# A minibinder for cyclic pyranopterin monophosphate synthase

The surface covered by this binder centred on a helix of cyclic pyranopterin monophosphate synthase from *Rhodospirillum rubrum*. The helix presented a band of nonpolar side chains, with polar residues at one end and basic ones at the other. A short strand and a charged loop completed the site.

Target sequence: MTDPAPATADGLTHFDTAGNAVMVDVSAKDETERVAVAGGCVEMAPATLRAIIERGLKKGDVLSVAQLAGIMGAKRTPDLIPLCHPLALTKVAVELTPDPDHDRVVITATCALRGRTGVEMEALTAVAVAGLTVYDMCKAVDKGMRLTDIRLLSKTGGKSGTWTAS

Starting binder, 89 residues: GRVRFFGDDPDEAARSLLSFMGVAASYLPDTEPAERVLREMARLSAEERVELAEEAASRLSEEAERTLPEEDREAIFEKMRELNLTYEP

Co-folded model of the target and the binder:
Amino acid sequence: MTDPAPATADGLTHFDTAGNAVMVDVSAKDETERVAVAGGCVEMAPATLRAIIERGLKKGDVLSVAQLAGIMGAKRTPDLIPLCHPLALTKVAVELTPDPDHDRVVITATCALRGRTGVEMEALTAVAVAGLTVYDMCKAVDKGMRLTDIRLLSKTGGKSGTWTAS
Amino acid sequence: GRVRFFGDDPDEAARSLLSFMGVAASYLPDTEPAERVLREMARLSAEERVELAEEAASRLSEEAERTLPEEDREAIFEKMRELNLTYEP
Repeated sequence: MTDPAPATADGLTHFDTAGNAVMVDVSAKDETERVAVAGGCVEMAPATLRAIIERGLKKGDVLSVAQLAGIMGAKRTPDLIPLCHPLALTKVAVELTPDPDHDRVVITATCALRGRTGVEMEALTAVAVAGLTVYDMCKAVDKGMRLTDIRLLSKTGGKSGTWTAS
Repeated sequence: GRVRFFGDDPDEAARSLLSFMGVAASYLPDTEPAERVLREMARLSAEERVELAEEAASRLSEEAERTLPEEDREAIFEKMRELNLTYEP
């Protein structure tokens, strides 16, 4: 009696009791809509935030560049996080929102796919890369900025259903 | 089709086009046109940045028209109007 072999990409083999190779059928796993939302903040001096809002920095529009960088970061997650496999994301949204009452920019990233694997790492990576891009564009005037509170906010889909941070 | 910024300020044009490319990239699998803009923008004049960004936005918009469902296309084109961008078929 043999244990099933783990599935692998093209050329997957699993042997029956007669020793014939068979492909392991994984089609029974649920493909579902899977969504992950991550968040984080870039804390900064009040003057730095005013410069971002007023577009006073010579590198151009910090929020638009960081948004695009975060989206690209999500799509490159398997290049950065060694055990993450490439995924076909159906949507990546990154929002950066100035919060002058707390001297910060708030970042939210939403990643989605239809598949068998969650997208938490892609959402987290989008937040991190967007935050690093804000830092890079503003560092000449504020080296003390802090990337803080990077975390998963929610996930949906899969067997566990919905998870939401407290 | 061709994406253009309606206005005279090349810095505002570049900002609007980058913001639009972020929205379009949210829906599309191939974002190479937007990536090229980011790689090259520091080396370009303000006018050259706008030209490159309009080309990239046009390619993304054509791909969106060709491949996306109507609801997603509407979201992209709504953002285009908000950003003072026009699309000429």

All structures and binding outcomes described here were computed, not measured.

The binder met the target mainly through its first two helices and the loop between them. On the target, the helical part of the site ran from Ser64 to Arg76 and the strand from Thr90 to Ala93, while Arg55 and Asp61 lay in the loop region. Each variant carried one binder mutation and was compared with the template, the best design up to that point.

## S45V

Binder Ser45, in a loop after the second helix, had no lasting contact with the target. With valine in its place, the predicted outcome was a large loss of binding, and the starting design remained the template.

The variant could not be placed on the target with confidence. The contacts did not explain this, although serine's hydroxyl may have supported the binder's own fold.

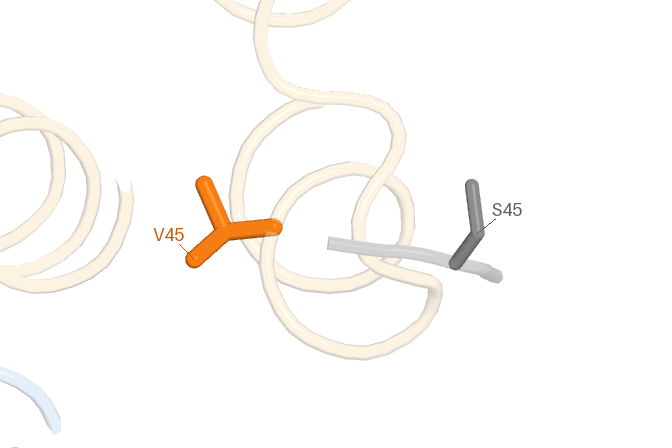
S45V is shown laid onto the template's pose, with no target residue near enough to draw; in the close-ups the old side chain is gray, the new one orange and target residues blue. Dashes in these pictures mark polar contacts in a single prediction; the text follows the consensus of the predictions, so the two can differ.

## M21A

Met21, in the binder's first helix, only grazed target Leu68. On shortening it to alanine, modelled binding fell steeply, and the mutation was dropped.

No reliable complex emerged. So light a contact seemed too little to account for the loss, suggesting that methionine also filled space within the binder.

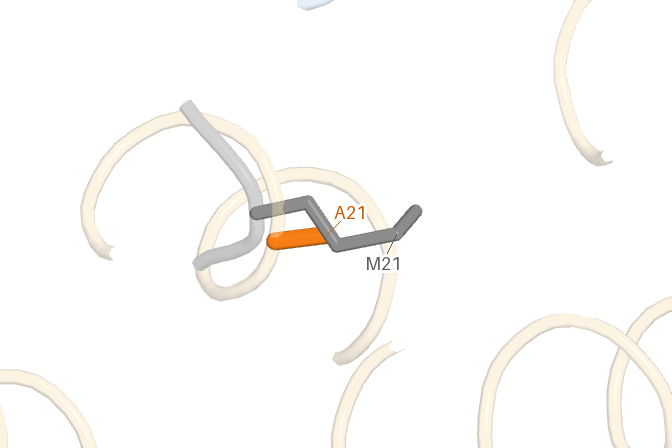
M21A is shown with no target residue near enough to draw.

## E35F

Glu35, in the binder's second helix, lay against target Met72 and formed a salt bridge with target Arg76. Replacing it with phenylalanine appeared to hurt predicted binding, so glutamate stayed.

The variant's position on the target was uncertain. A ring might have suited Met72, but it could not pair with the charge of Arg76, which probably mattered more.

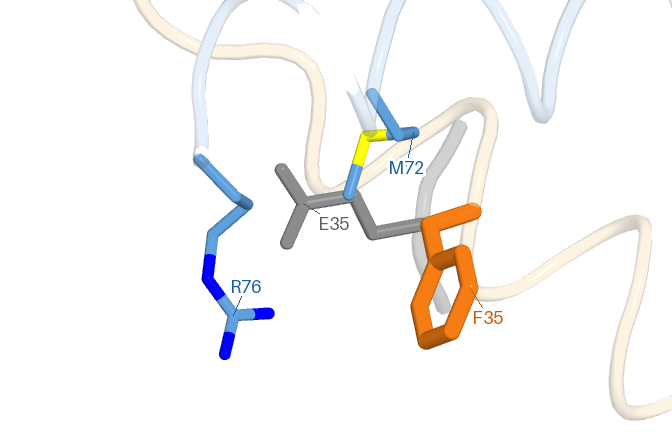
E35F is shown with target Met72 and Arg76.

## A25S

Ala25, late in the binder's first helix, hydrogen-bonded through its backbone to target Lys75. Introduced into the template, serine produced no net change in computed binding and was not adopted.

The backbone bond survived, as it needed no particular side chain. Binder Ser26 lost a hydrogen bond to the backbone of target Val92, and binder Leu38 lost touch with target Met72. The small hydroxyl was apparently tolerated but found no new partner.

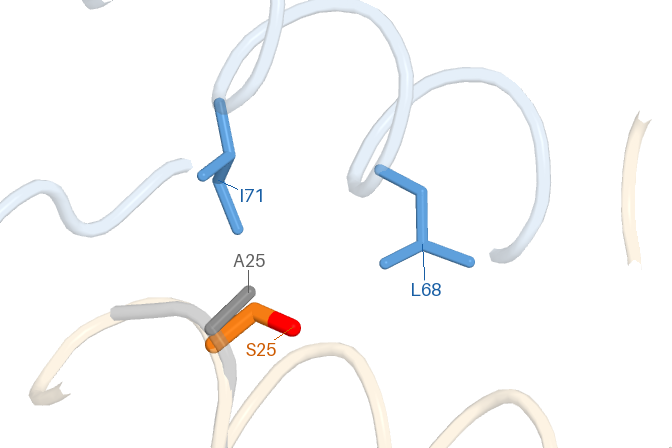
A25S is shown with target Leu68 and Ile71.

## T31I

Thr31, in the loop joining the binder's first two helices, rested against target Lys75. For isoleucine, the predicted outcome was a gain in binding, and this variant became the template.

Ile31 kept the Lys75 contact and also reached target Met72, while binder Met41 came to rest on target Val65. Isoleucine is branched like threonine but larger and wholly nonpolar, which probably suited both the methionine and the hydrocarbon stem of the lysine.

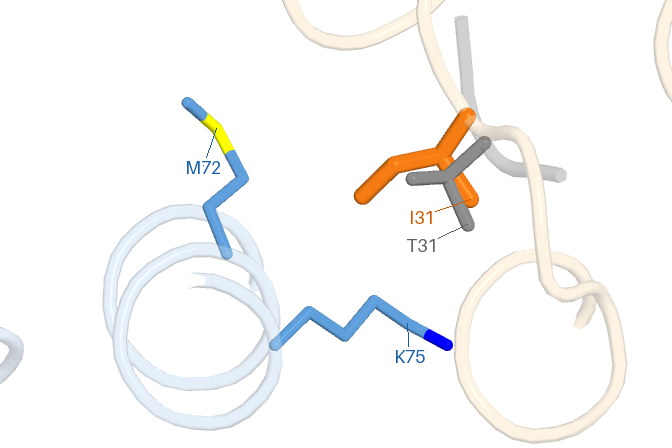
T31I is shown with target Met72 and Lys75.

## L18Q

Leu18, in the binder's first helix, sat against target Ser64. With glutamine there, modelled binding moved downward, and leucine was retained.

Gln18 only brushed Ser64 and Val65, and binder Met41 lost its contact with Val65. A flexible, polar side chain seemed to fill this space less well than leucine, even beside a serine.

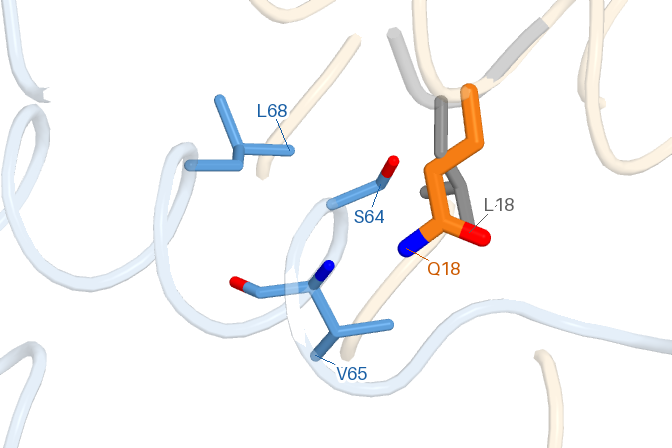
L18Q is shown with target Ser64, Val65 and Leu68.

## S45V

Valine was next substituted for Ser45 in the template carrying Ile31; the serine still had no persistent target partner. The mutation appeared very harmful to predicted binding and was discarded.

Once more, no dependable pose was found. The repetition was consistent with a role inside the binder, perhaps in capping the following helix, which valine's side chain cannot do.

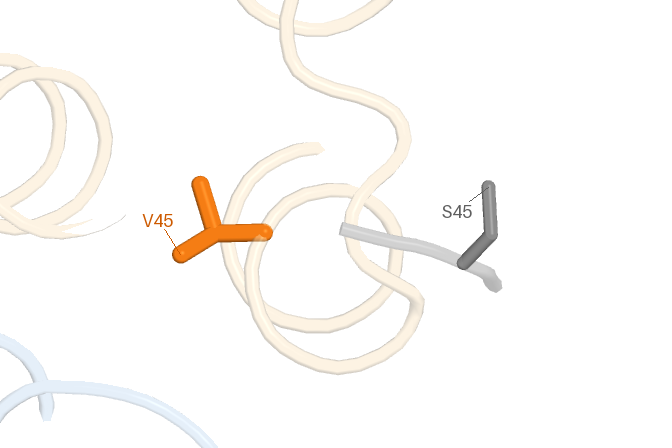
S45V is shown laid onto the template's pose, with no target residue near enough to draw.

## G22S

Gly22, in the binder's first helix, made only glancing contact with target Gln67, Leu68 and Ile71. Serine at this position produced a gain in computed binding and joined Ile31 in the template.

Ser22 settled against Gln67 and hydrogen-bonded to the backbone of Leu68. It was probably small enough to fit where the helices approached closely, while adding a polar link. Replacing glycine may also have steadied the binder's helix.

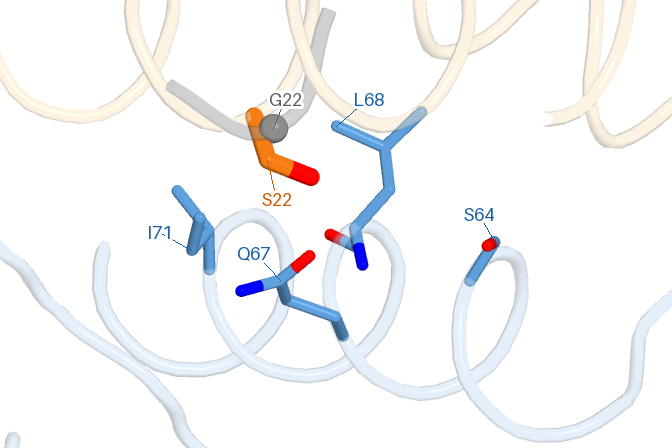
G22S is shown with target Ser64, Gln67, Leu68 and Ile71.

## M21A

In this template, binder Met21 lay squarely against target Leu68. The predicted outcome of trimming it to alanine was a heavy loss of binding, and the template was unchanged.

The variant had no trustworthy placement on the target. A methyl group presumably could replace neither methionine's reach toward Leu68 nor any support it gave the fold.

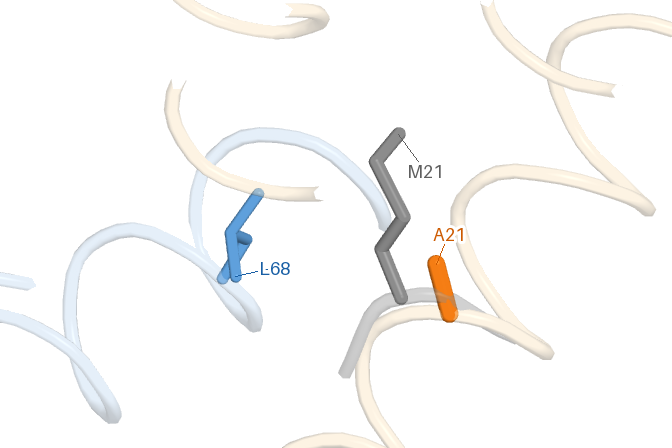
M21A is shown with target Leu68.

## A25M

Binder Ala25, with its backbone bond to target Lys75, was changed to methionine. Modelled binding declined relative to the template, and alanine was kept.

Met25 preserved that bond and touched target Leu68 and Ile71. Binder Ile31 also reached target Arg76, and binder Leu38 reached target Val65, but Ser22 lost its hydrogen bond to the Leu68 backbone. Since serine had been tolerated at position 25, the likely difficulty was bulk, which may have shifted the neighbouring helices.

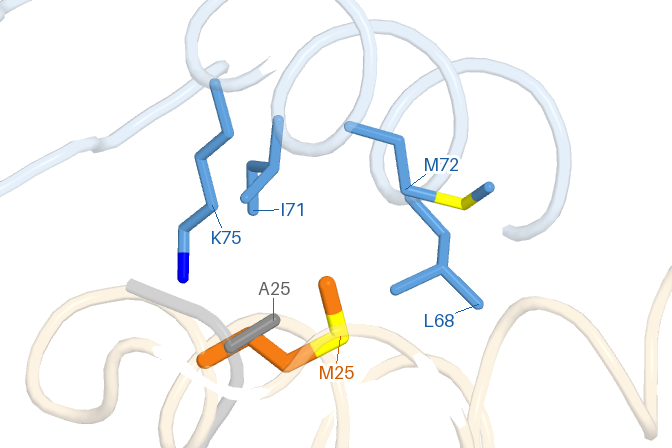
A25M is shown with target Leu68, Ile71, Met72 and Lys75.

## L38M

Leu38, in the binder's second helix, nestled against target Leu68 and Ala69. Exchanging it for methionine appeared to damage predicted binding severely, and the exchange was not carried forward.

Met38 touched Val65, Leu68 and Met72 but no longer Ala69. Binder Asp11 gained a contact with target Lys59, while binder Met41 parted from Val65. Leucine's compact, branched shape may have fitted better, though these contacts hardly explained the size of the loss.

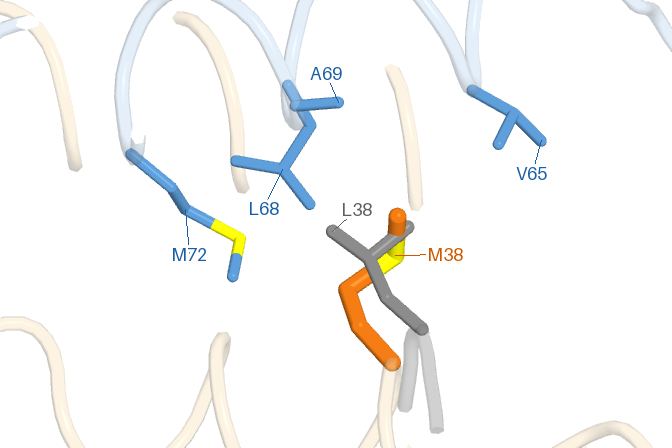
L38M is shown with target Val65, Leu68, Ala69 and Met72.

## S19D

Ser19, in the binder's first helix, skimmed target Gln67. Introduced into the template, aspartate produced a gain in computed binding, and it was carried forward with Ser22 and Ile31.

Asp19 formed a hydrogen bond with target Ser64. A carboxylate is a good acceptor for a hydroxyl, so the gain probably came from turning a marginal contact into a specific one at the polar end of the target helix.

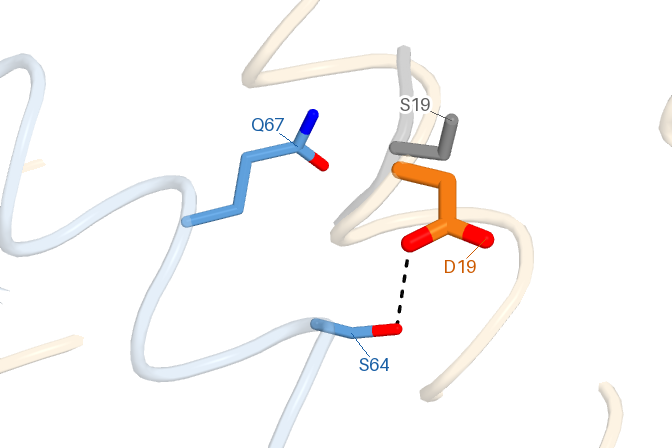
S19D is shown with target Ser64 and Gln67.

## A42F

Ala42, in the binder's second helix, had no sustained contact with the target. For phenylalanine, the predicted binding outcome was essentially a draw, so the template stood.

The ring reached target Val65 and Met137. There was evidently room for it, but the added nonpolar contact may have been too peripheral to help.

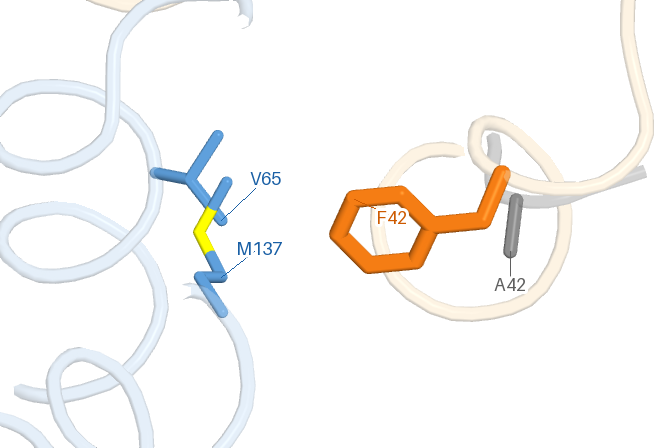
A42F is shown with target Val65 and Met137.

## Y27D

Tyr27, at the end of the binder's first helix, leaned on Lys91 in the target strand. With aspartate substituted, modelled binding dropped sharply, and tyrosine stayed.

No convincing pose remained. Although an acid might seem a natural partner for lysine, the tyrosine ring probably covered the lysine's hydrocarbon stem, something a short, charged side chain could not do.

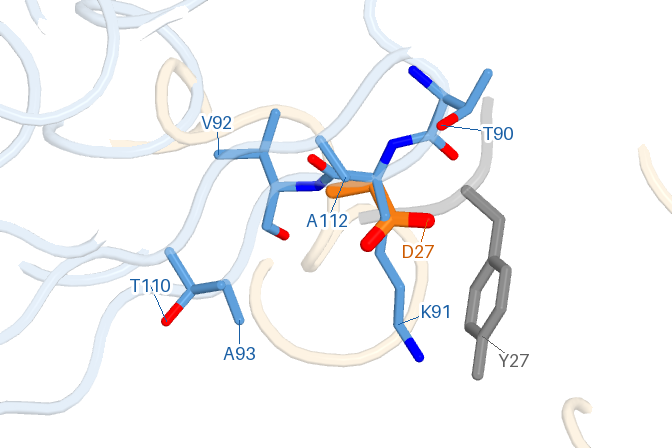
Y27D is shown laid onto the template's pose, with target Thr90, Lys91, Val92, Ala93, Thr110 and Ala112.

## M41F

Met41, in the binder's second helix, rested on target Val65. Changing it to phenylalanine seemed to matter little for predicted binding, and methionine was retained.

Phe41 made the same contact, suggesting that either large nonpolar side chain could cover the valine.

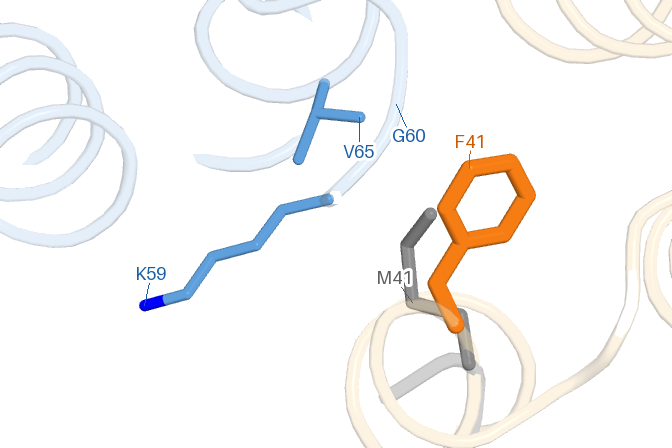
M41F is shown with target Lys59, Gly60 and Val65.

## A25M

Methionine was introduced at binder position 25 in the template that now included Asp19, where alanine still bonded through its backbone to target Lys75. It produced a large loss in computed binding and was set aside.

Met25 kept that bond and again met target Leu68 and Ile71, while binder Ile31 reached target Arg76. Binder Ser22 again lost its bond to the Leu68 backbone, and binder Leu38 also left target Ala69. The extra bulk seemed to gain contacts at the expense of the surrounding fit.

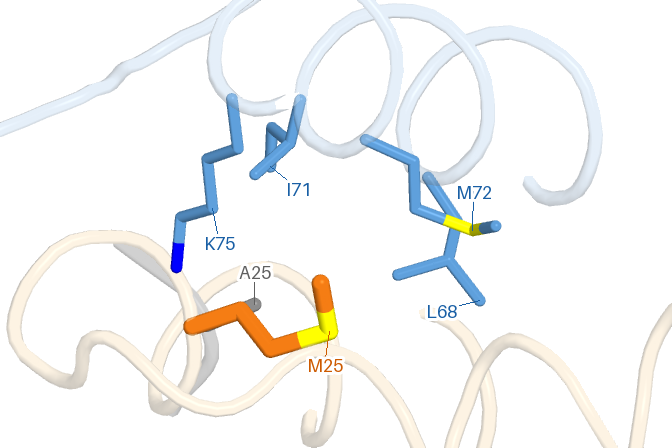
A25M is shown with target Leu68, Ile71, Met72 and Lys75.

## M21A

Binder Met21, still lying against target Leu68, was replaced with alanine in the same template. The predicted outcome was a large loss of binding, and the mutation was not kept.

Ala21 made no stable target contact. Binder Ser22 lost its hydrogen bond to the Leu68 backbone, and binder Ser26 gained packing against target Val92 but lost a hydrogen bond to its backbone. Methionine therefore seemed to help position the first helix as a whole.

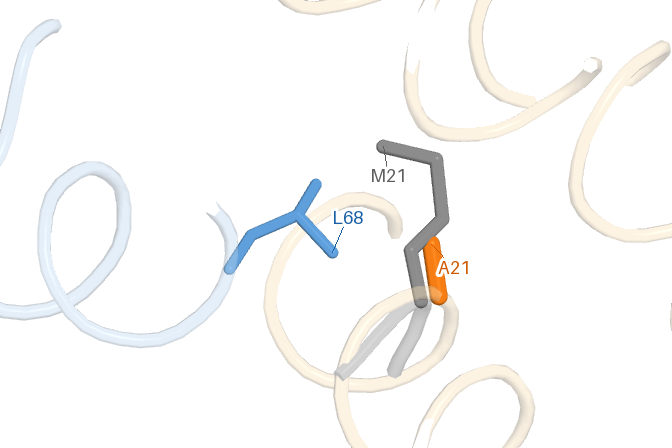
M21A is shown with target Leu68.

## The final design

The best design combined T31I, G22S and S19D. Its predicted binding was far better than that of the starting design, and its interface was modelled with confidence.

Final binder: GRVRFFGDDPDEAARSLLDFMSVAASYLPDIEPAERVLREMARLSAEERVELAEEAASRLSEEAERTLPEEDREAIFEKMRELNLTYEP

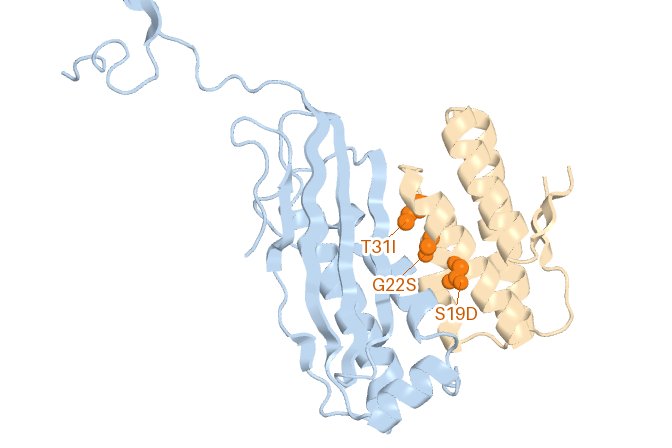
The final complex is shown with the target in pale blue, the binder in pale orange and the side chains that differ from the start as orange spheres.

## What the target asked of a binder

The predictions favored well-fitted nonpolar side chains along the target helix: binder Met21 against Leu68, Leu38 against Leu68, Ala69 and Met72, Ile31 against Met72 and Lys75, and Leu18 beside Ser64. Methionine or phenylalanine at binder position 41 served to cover Val65. At the target strand, binder Tyr27 was favored over Lys91, next to the hydrogen bonds from binder Ser26 to Val92.

Polar side chains were favored where they had a definite partner: binder Asp19 with target Ser64, Ser22 with the Leu68 backbone, and Glu35 with Arg76. Binder position 25, bonded through its backbone to Lys75, was best kept small.

The predictions argued against shrinking Met21, placing methionine at 25 or 38, putting glutamine at 18 or aspartate at 27, and trading the acid at 35 for an aromatic ring. They also disfavored valine at 45, even though that position lay outside the interface. Extra contacts alone did not improve predicted binding; the gains came from modest changes that preserved the existing fit.